The target is a BolA family protein from Gammaproteobacteria.

Target sequence: MNIEQMKDKLENALQLDECIVKGENGHFQVIAVSDIFTPLTRVKKQQLIYAVFVDEIATNAIHALTIKALTPAEWQKQKHFI

Starting antibody Fv, numbered sequentially along each chain: VH: EVQLVESGGGLVQPGGSLRLSCAASGFTLSSFMMHWVRQAPGKGLEWVGWIQTRAGLTDYADSVKGRFTISADTSKNTAYLQMNSLRAEDTAVYYCARLTGYLNYWGQGTLVTVSS VL: DIQMTQSPSSLSASVGDRVTITCRASQDISNFLAWYQQKPGKAPKLLIYSASSLRSGVPSRFSGSGSGTDFTLTISSLQPEDFATYYCQQDKKFPFTFGQGTKVEIK

The predicted pose of the binder on its target:
Amino acid sequence: MNIEQMKDKLENALQLDECIVKGENGHFQVIAVSDIFTPLTRVKKQQLIYAVFVDEIATNAIHALTIKALTPAEWQKQKHFI
Amino acid sequence: EVQLVESGGGLVQPGGSLRLSCAASGFTLSSFMMHWVRQAPGKGLEWVGWIQTRAGLTDYADSVKGRFTISADTSKNTAYLQMNSLRAEDTAVYYCARLTGYLNYWGQGTLVTVSS
Amino acid sequence: DIQMTQSPSSLSASVGDRVTITCRASQDISNFLAWYQQKPGKAPKLLIYSASSLRSGVPSRFSGSGSGTDFTLTISSLQPEDFATYYCQQDKKFPFTFGQGTKVEIK
Repeated sequence: MNIEQMKDKLENALQLDECIVKGENGHFQVIAVSDIFTPLTRVKKQQLIYAVFVDEIATNAIHALTIKALTPAEWQKQKHFI
Repeated sequence: EVQLVESGGGLVQPGGSLRLSCAASGFTLSSFMMHWVRQAPGKGLEWVGWIQTRAGLTDYADSVKGRFTISADTSKNTAYLQMNSLRAEDTAVYYCARLTGYLNYWGQGTLVTVSS
Repeated sequence: DIQMTQSPSSLSASVGDRVTITCRASQDISNFLAWYQQKPGKAPKLLIYSASSLRSGVPSRFSGSGSGTDFTLTISSLQPEDFATYYCQQDKKFPFTFGQGTKVEIK
């Protein structure tokens, strides 16, 4: 699974302001920005992103996945350091 | 071809309960945020709530919170709306839908009438 | 909650007319706006997503514009099958909210 396939899958599953996927060879980082995350705890935001990729994680097509799930306000504060 | 088929609507008395079903085909329901939207006769559209089954997450509009529960059965590729403590203002056609971008699909709706 | 206000509530028009419907959000929703068409007894049908993107299979006489709080749906030359009720919807944040609708009727 490549970066563009992951980005497309995320954007088709969630209402995202920004979606950045980095990595290769099963080791990926996802940065997802949306107001849908506002009522969610840190754990629940991560669960929502993981749910998109349950099958790929189960088959080891994704070996390691680092998630940053941010509101747009959080994104504005953090985007220059990422 | 993506299809969503609602069922389980009918006539029910105030204070009663009813469970609606949304059978999905052409996609794996648990991979998406699934929504319920309702429309009172001759009125506009009102969002009811959503589920993401794999994440185990739901949320609800304030008007139904505490009375309605959204669930799913992944083995049947089906979502459910359990409606309890029904009121006359819950009378509506209920739609299930995927609402993300161009992958926007609605069922045909099922009518719920709450009347004495 | 984000309030969505459509204008007008109804309009009468003839085949061939240019029709414009507006939608205003109570706060900035960027381009997170959809337009739906609904005919009696049918589910809403998506016309426009992301404020201006035409859904595949929707006739090119439909167009959307706007960003932030003010949005417009335009039908460049009204056809007989376009007599329906139109709704805007924000999908920026929960709860998702809809405009009250605009009924387009035959003059």

All structures and binding effects described here are predicted by computation and have not been measured.

The first candidate combines heavy-chain R54K with light-chain K92M. R54, in CDR-H2, lies against target A51 and V54 and forms a salt bridge with D55, while K92, in CDR-L3, pairs with target D17 and D35. The combination is predicted to be strongly damaging. No reliable binding pose emerges. Methionine cannot form salt bridges and lysine lacks arginine's broad guanidinium group, so either substitution could be responsible.

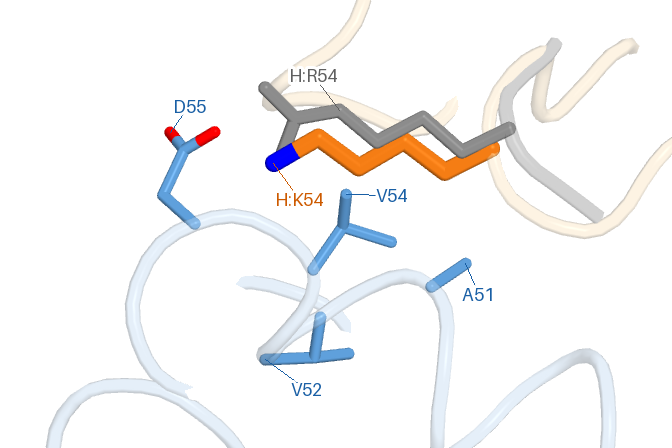
Heavy-chain R54K overlaid on the earlier pose near target A51, V52, V54 and D55, with the old side chain gray, the new one orange and target residues blue. These views use one predicted model apiece and draw its polar contacts as dashes; the text follows the consensus of the predictions, so the two can differ.

Again from the starting design, heavy-chain Y102R is paired with light-chain D91N. Y102, in CDR-H3, only grazes target N12, and D91 rests against target Q15. These substitutions are predicted to be beneficial and give the new working design. R102 forms a salt bridge with target D8 and a backbone hydrogen bond with N12, and N91 makes a backbone hydrogen bond with Q15, although heavy-chain T100 loses its bond to Q15. Both changes make the binder more positive, which plausibly suits this acidic surface.

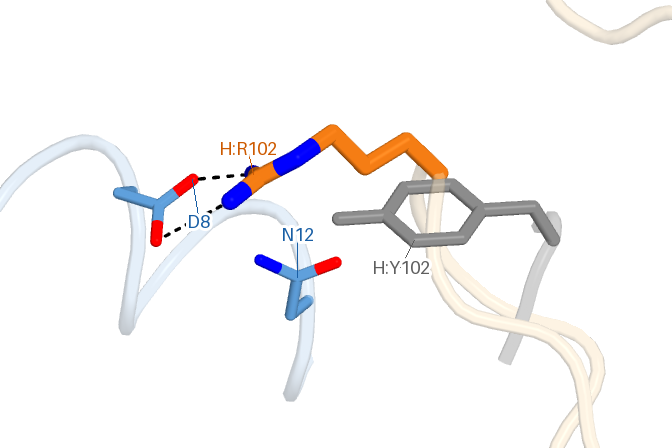
Heavy-chain Y102R with target D8 and N12.

Light-chain N91Y and F96D alter two CDR-L3 residues that lie against target Q15. Together they are predicted to be highly deleterious. Y91 keeps the backbone hydrogen bond, but D96 hardly reaches Q15, and heavy-chain M33 and L103 lose backbone bonds to target A13 and N12. Added bulk or an unpaired negative charge may disturb the fit.

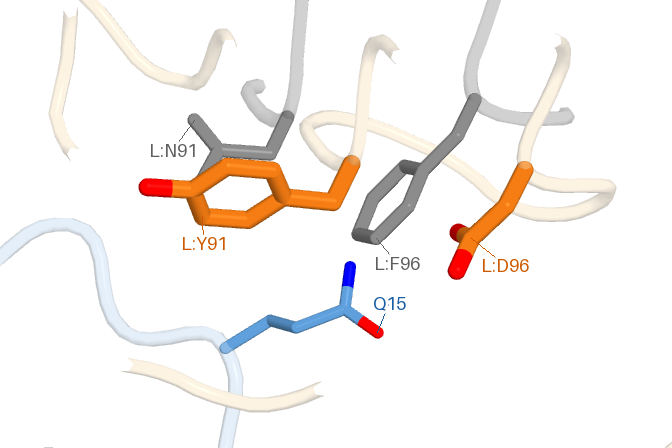
Light-chain N91Y and F96D with target Q15.

Heavy-chain L103K replaces a CDR-H3 leucine that touches target N12 and makes a backbone hydrogen bond with it. The prediction is advantageous, and K103 joins the working design. Lysine preserves both interactions, while heavy-chain T28 gains a hydrogen bond to target D55 and S31 meets V52, at the cost of contacts from F32 and M33. A positive charge probably suits a helix bearing D8 and E11, though K103 forms no salt bridge in this model.

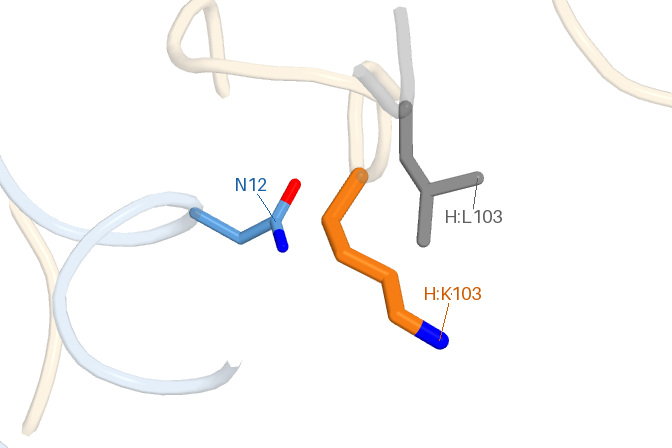
Heavy-chain L103K with target N12.

Next come heavy-chain R102I and light-chain F96L. R102 holds the salt bridge to target D8, and F96 contacts target Q15. This candidate is predicted to be severely damaging. I102 retains the backbone bond to N12 but cannot pair with D8, and L96 has no stable contact with the target. The lost charge pair is a likely contributor, but the two effects are not separated.

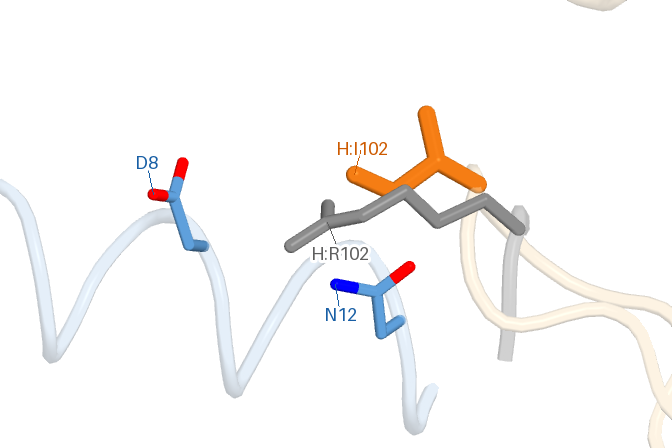
Heavy-chain R102I with target D8 and N12.

Heavy-chain L57T changes a CDR-H2 residue nestled against target L40 and L48. On its own, it is predicted to be strongly deleterious. Threonine only brushes target P39 and L40, and contacts with V52, V54 and D55 disappear elsewhere. The shorter, more polar side chain appears unable to cover this hydrophobic patch.

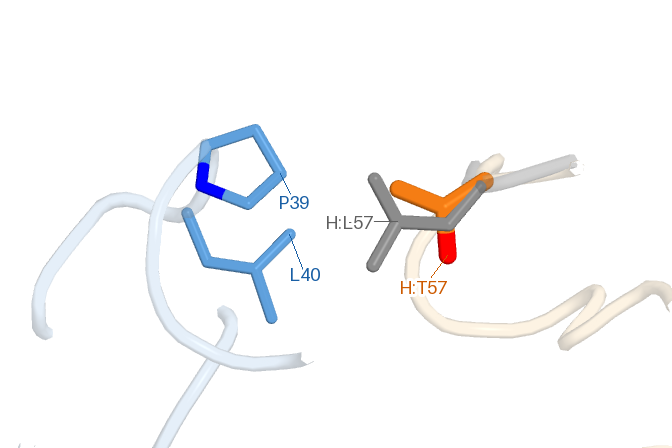
Heavy-chain L57T near target P39 and L40, with the old binder overlaid on the new pose.

In CDR-H3, heavy-chain T100 lies along target N12, A13, L14 and Q15 and hydrogen-bonds to Q15. The substitution T100N is predicted to be very damaging. Asparagine makes only glancing contact with target E11 and N12, and heavy-chain S31 loses its hold on A51 and V52. In this setting, the loop seems to sit differently without threonine.

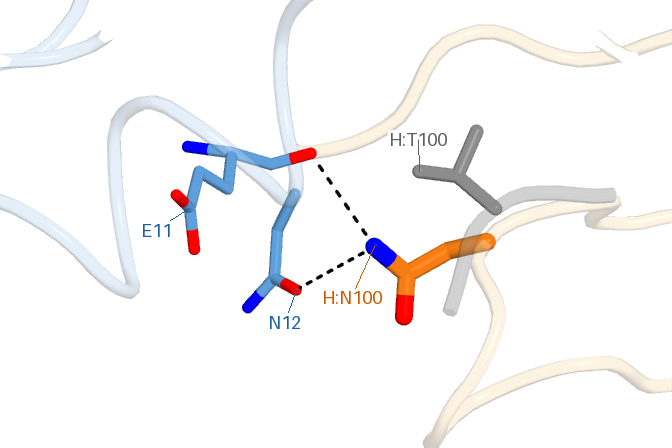
Heavy-chain T100N near target E11 and N12, with the old binder overlaid on the new pose.

Another candidate combines heavy-chain T100N with heavy-chain S30G. T100 has the same contacts along target N12 to Q15, and S30, in CDR-H1, just reaches target A51. The pair is predicted to be beneficial, and both substitutions enter the working design. N100 now rests on L14 and hydrogen-bonds to Q15. G30 still makes little contact, but its neighbor S31 bonds to the backbone of target V52, and heavy-chain F32 settles against K9 and N12. Since T100N alone fares badly, the glycine makes the difference here, perhaps by letting CDR-H1 adjust. S30G is not tested alone.

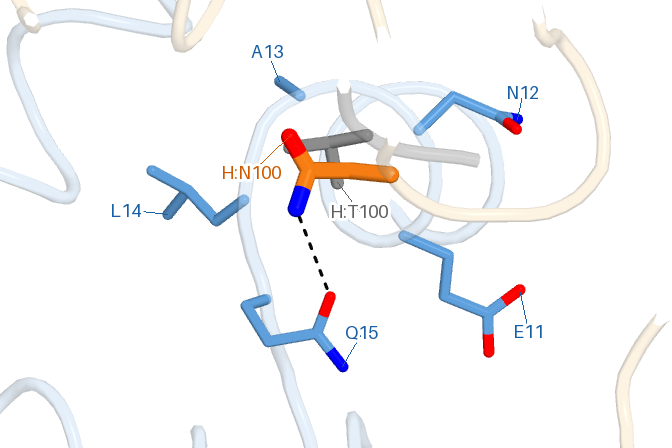
Heavy-chain T100N with target E11, N12, A13, L14 and Q15.

Heavy-chain A55S and N100I are tried together. A55 touches target L48 and makes a backbone hydrogen bond with K44, while N100 contacts L14 and bonds to Q15. The predicted effect is deleterious. S55 touches Q47 instead, and I100 keeps the L14 contact but has no polar group to offer Q15. Fresh contacts with L48 from heavy-chain W50 and Q52 apparently do not make up for the losses.

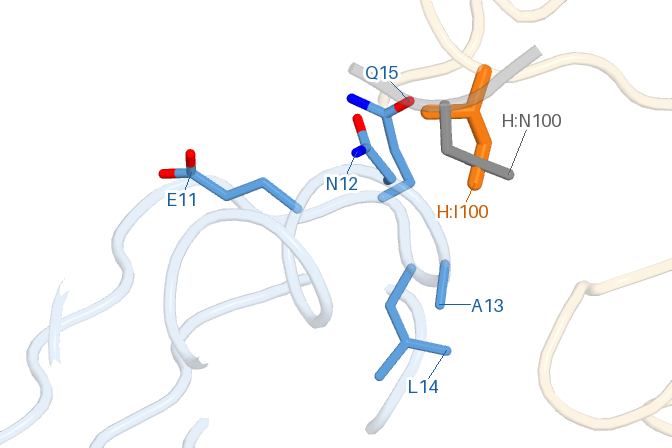
Heavy-chain N100I with target E11, N12, A13, L14 and Q15.

Heavy-chain G101A adds a methyl group where CDR-H3 forms a backbone-to-backbone hydrogen bond with target E11. This is predicted to be highly damaging. The bond is lost and alanine merely skims Q15. Heavy-chain N100 picks up bonds to the E11 and N12 backbone, but CDR-H1 loses contact with K9 and V52. The loop probably needs the close approach or backbone angles that glycine allows.

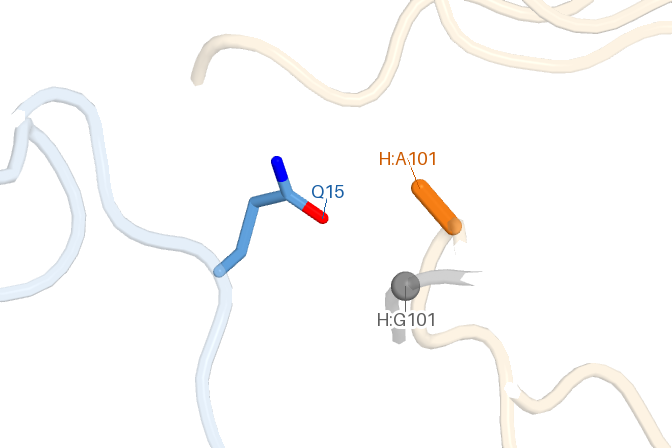
Heavy-chain G101A near target Q15, with the old binder overlaid on the new pose.

Heavy-chain S31K is combined with light-chain F96W. S31 touches target V52 and bonds to its backbone, and F96 lies against target Q15. A strongly deleterious effect is predicted. K31 gains a salt bridge with D55 but also comes close to the like charge of target K9, while W96 still contacts Q15. Repulsion and the lost V52 bond may outweigh the new pairing, and the larger ring could add strain.

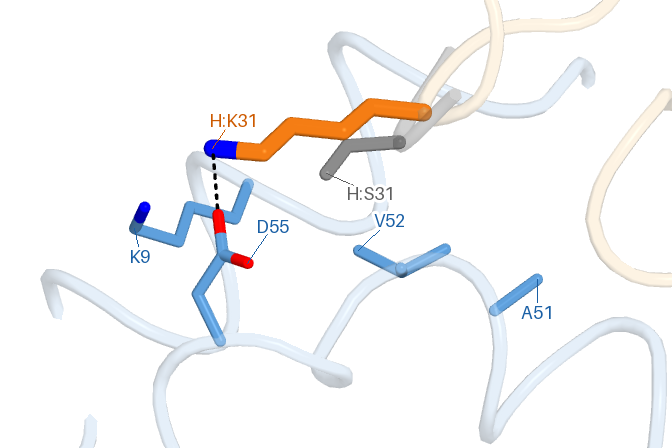
Heavy-chain S31K with target K9, A51, V52 and D55.

Heavy-chain R54W and A55N change adjacent CDR-H2 residues. R54 bonds to the backbone of target A51, touches V54 and pairs with D55, while A55 meets K44 and L48. The candidate is predicted to be severely damaging. Its pose cannot be placed with confidence. Tryptophan cannot supply the salt bridge, and asparagine may crowd the helix.

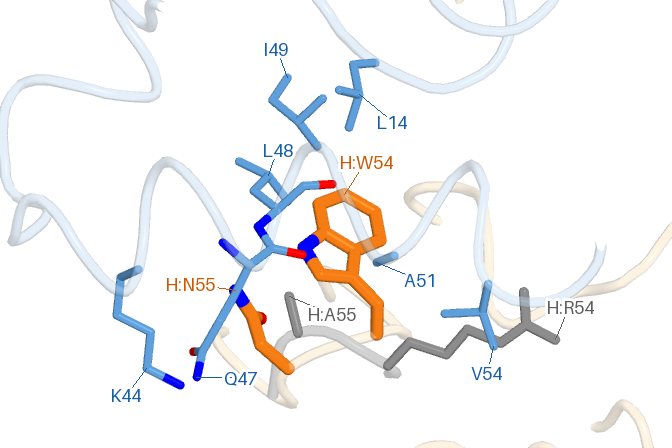
Heavy-chain R54W and A55N overlaid on the earlier pose near target K44, Q47, L48, A51 and V54.

Heavy-chain R54M comes with light-chain F96K, replacing the arginine at target A51, V54 and D55 and the ring at target Q15. This pairing is predicted to be highly deleterious. M54 retains only the contact with A51. K96 hydrogen-bonds to Q15, but heavy-chain N100 stops doing so. The likely picture is a salt bridge lost in CDR-H2 and a mere exchange of partners at Q15.

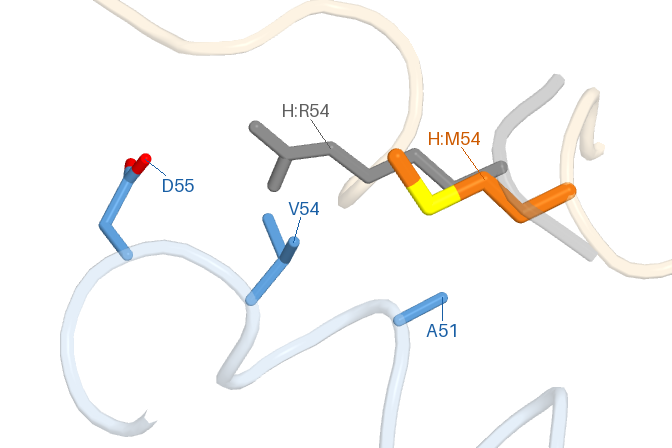
Heavy-chain R54M with target A51, V54 and D55.

Heavy-chain R54W is also tried with heavy-chain K103I. R54 pairs with target D55, and in the working design K103 now pairs with target D8 as well as contacting N12. Replacing both is predicted to be very damaging. The modelling yields no dependable pose, plausibly because charge pairs are removed from separate target helices at once.

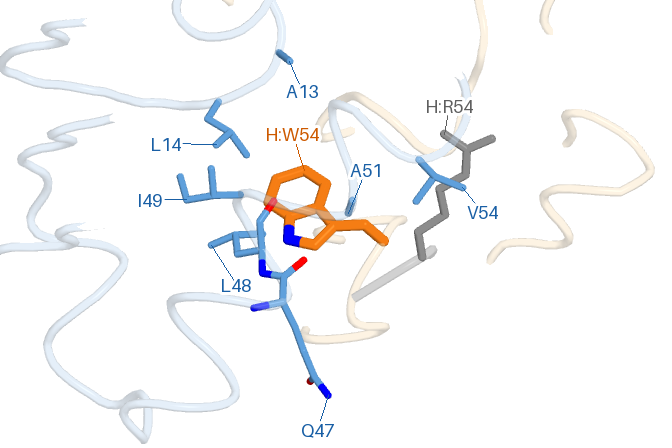
Heavy-chain R54W overlaid on the earlier pose near target L14, Q47, L48, A51 and V54.

Heavy-chain Q52L and N100W replace the CDR-H2 glutamine against target L48 and the CDR-H3 asparagine at L14 and Q15. The predicted result is strongly deleterious. With no trustworthy pose, contacts cannot explain it, though tryptophan may be too large for a site that accommodates threonine or asparagine.

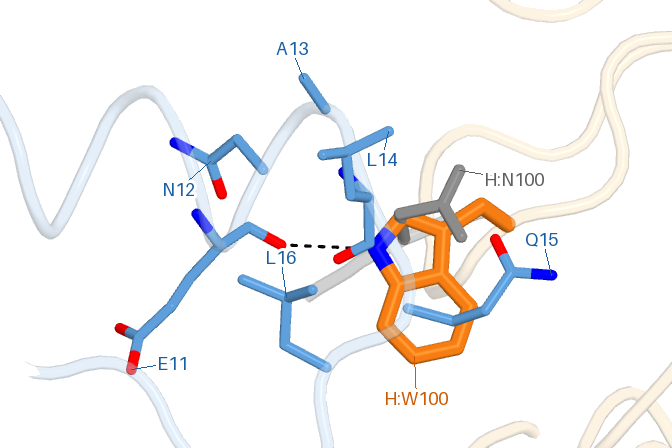
Heavy-chain N100W with target residues E11 through L16.

Light-chain F96S trades the ring beside target Q15 for a small polar side chain. It is predicted to be tolerated, with no clear gain, so the working design keeps F96. S96 has no lasting target contact. Heavy-chain N100 touches Q15 without its hydrogen bond, and light-chain K92 lies against D17. The ring therefore looks dispensable, which suggests that earlier losses involving position 96 come from the accompanying substitutions or the particular replacements.

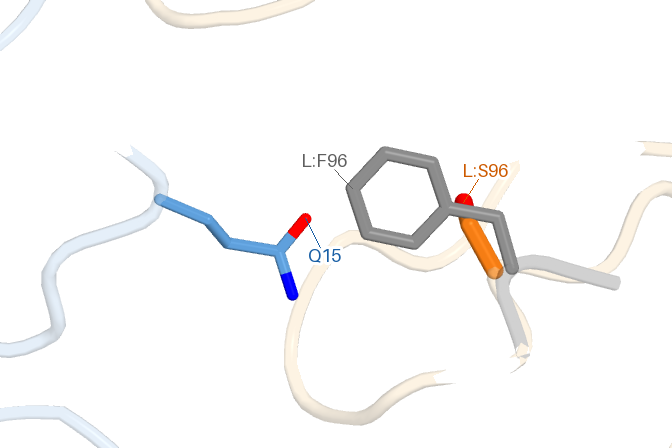
Light-chain F96S with target Q15.

Heavy-chain R98K and G101W both fall in CDR-H3, where R98 is at the fringe of target N12 and G101 bonds to the E11 backbone. Together they are predicted to be severely damaging. K98 makes no consistent contact, and W101 lies against Q15 without the E11 bond. CDR-H1 lets go of K9 and V52, just as with G101A, which again points to a need for glycine.

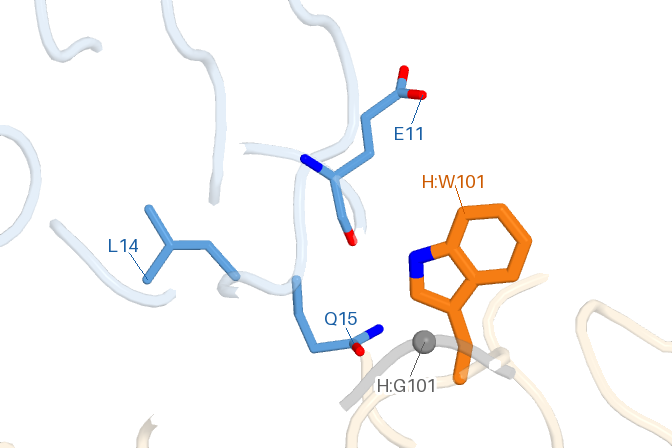
Heavy-chain G101W near target E11, L14 and Q15, with the old binder overlaid on the new pose.

Heavy-chain G30R and R54H replace the glycine near target A51 and the arginine that bonds to the A51 backbone and pairs with D55. This combination is predicted to be highly deleterious. R30 takes over the D55 salt bridge and H54 still touches A51 and V54, but hydrogen bonds to the A51, V52 and E11 backbone are lost. Pairing with D55 seems insufficient without the surrounding geometry.

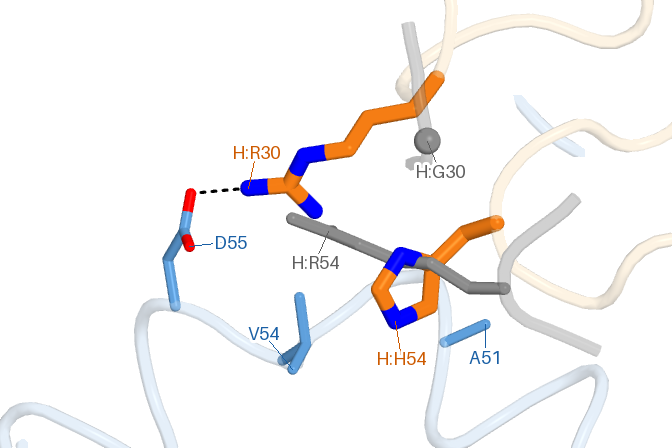
Heavy-chain R54H and G30R with target A51, V54 and D55.

The best design overall carries heavy-chain S30G, T100N, Y102R and L103K with light-chain D91N. It is predicted to be strongly advantageous relative to the start, and its interface is modelled with confidence.

Final sequence: VH: EVQLVESGGGLVQPGGSLRLSCAASGFTLGSFMMHWVRQAPGKGLEWVGWIQTRAGLTDYADSVKGRFTISADTSKNTAYLQMNSLRAEDTAVYYCARLNGRKNYWGQGTLVTVSS VL: DIQMTQSPSSLSASVGDRVTITCRASQDISNFLAWYQQKPGKAPKLLIYSASSLRSGVPSRFSGSGSGTDFTLTISSLQPEDFATYYCQQNKKFPFTFGQGTKVEIK

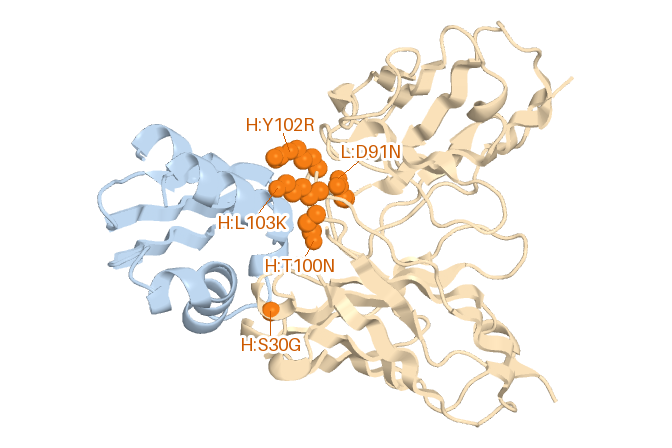
The final complex, with the target pale blue, the binder pale orange and side chains that differ from the start as orange spheres.

For this target, the predictions favor positive side chains facing its acidic residues: heavy-chain R102 and K103 at D8, heavy-chain R54 at D55, and light-chain K92 at D17. Every candidate replacing R54 fares badly, although each also carries another substitution. The target's L40 and L48 favor a sizeable hydrophobic partner such as heavy-chain L57, with small A55 nearby.

Along target E11 to Q15, the models favor glycine at heavy-chain 101 and a compact hydrogen-bonding residue at 100, with asparagine succeeding only alongside G30. Light-chain N91 adds a backbone bond to Q15, while light-chain 96 can do without its ring. Heavy-chain S31 and F32 connect the target's two helices at V52 and K9. The predictions argue against any side chain at heavy-chain 101, a short polar residue at 57 and, less certainly, bulk at 100, a positive charge near target K9 or the removal of the salt bridges.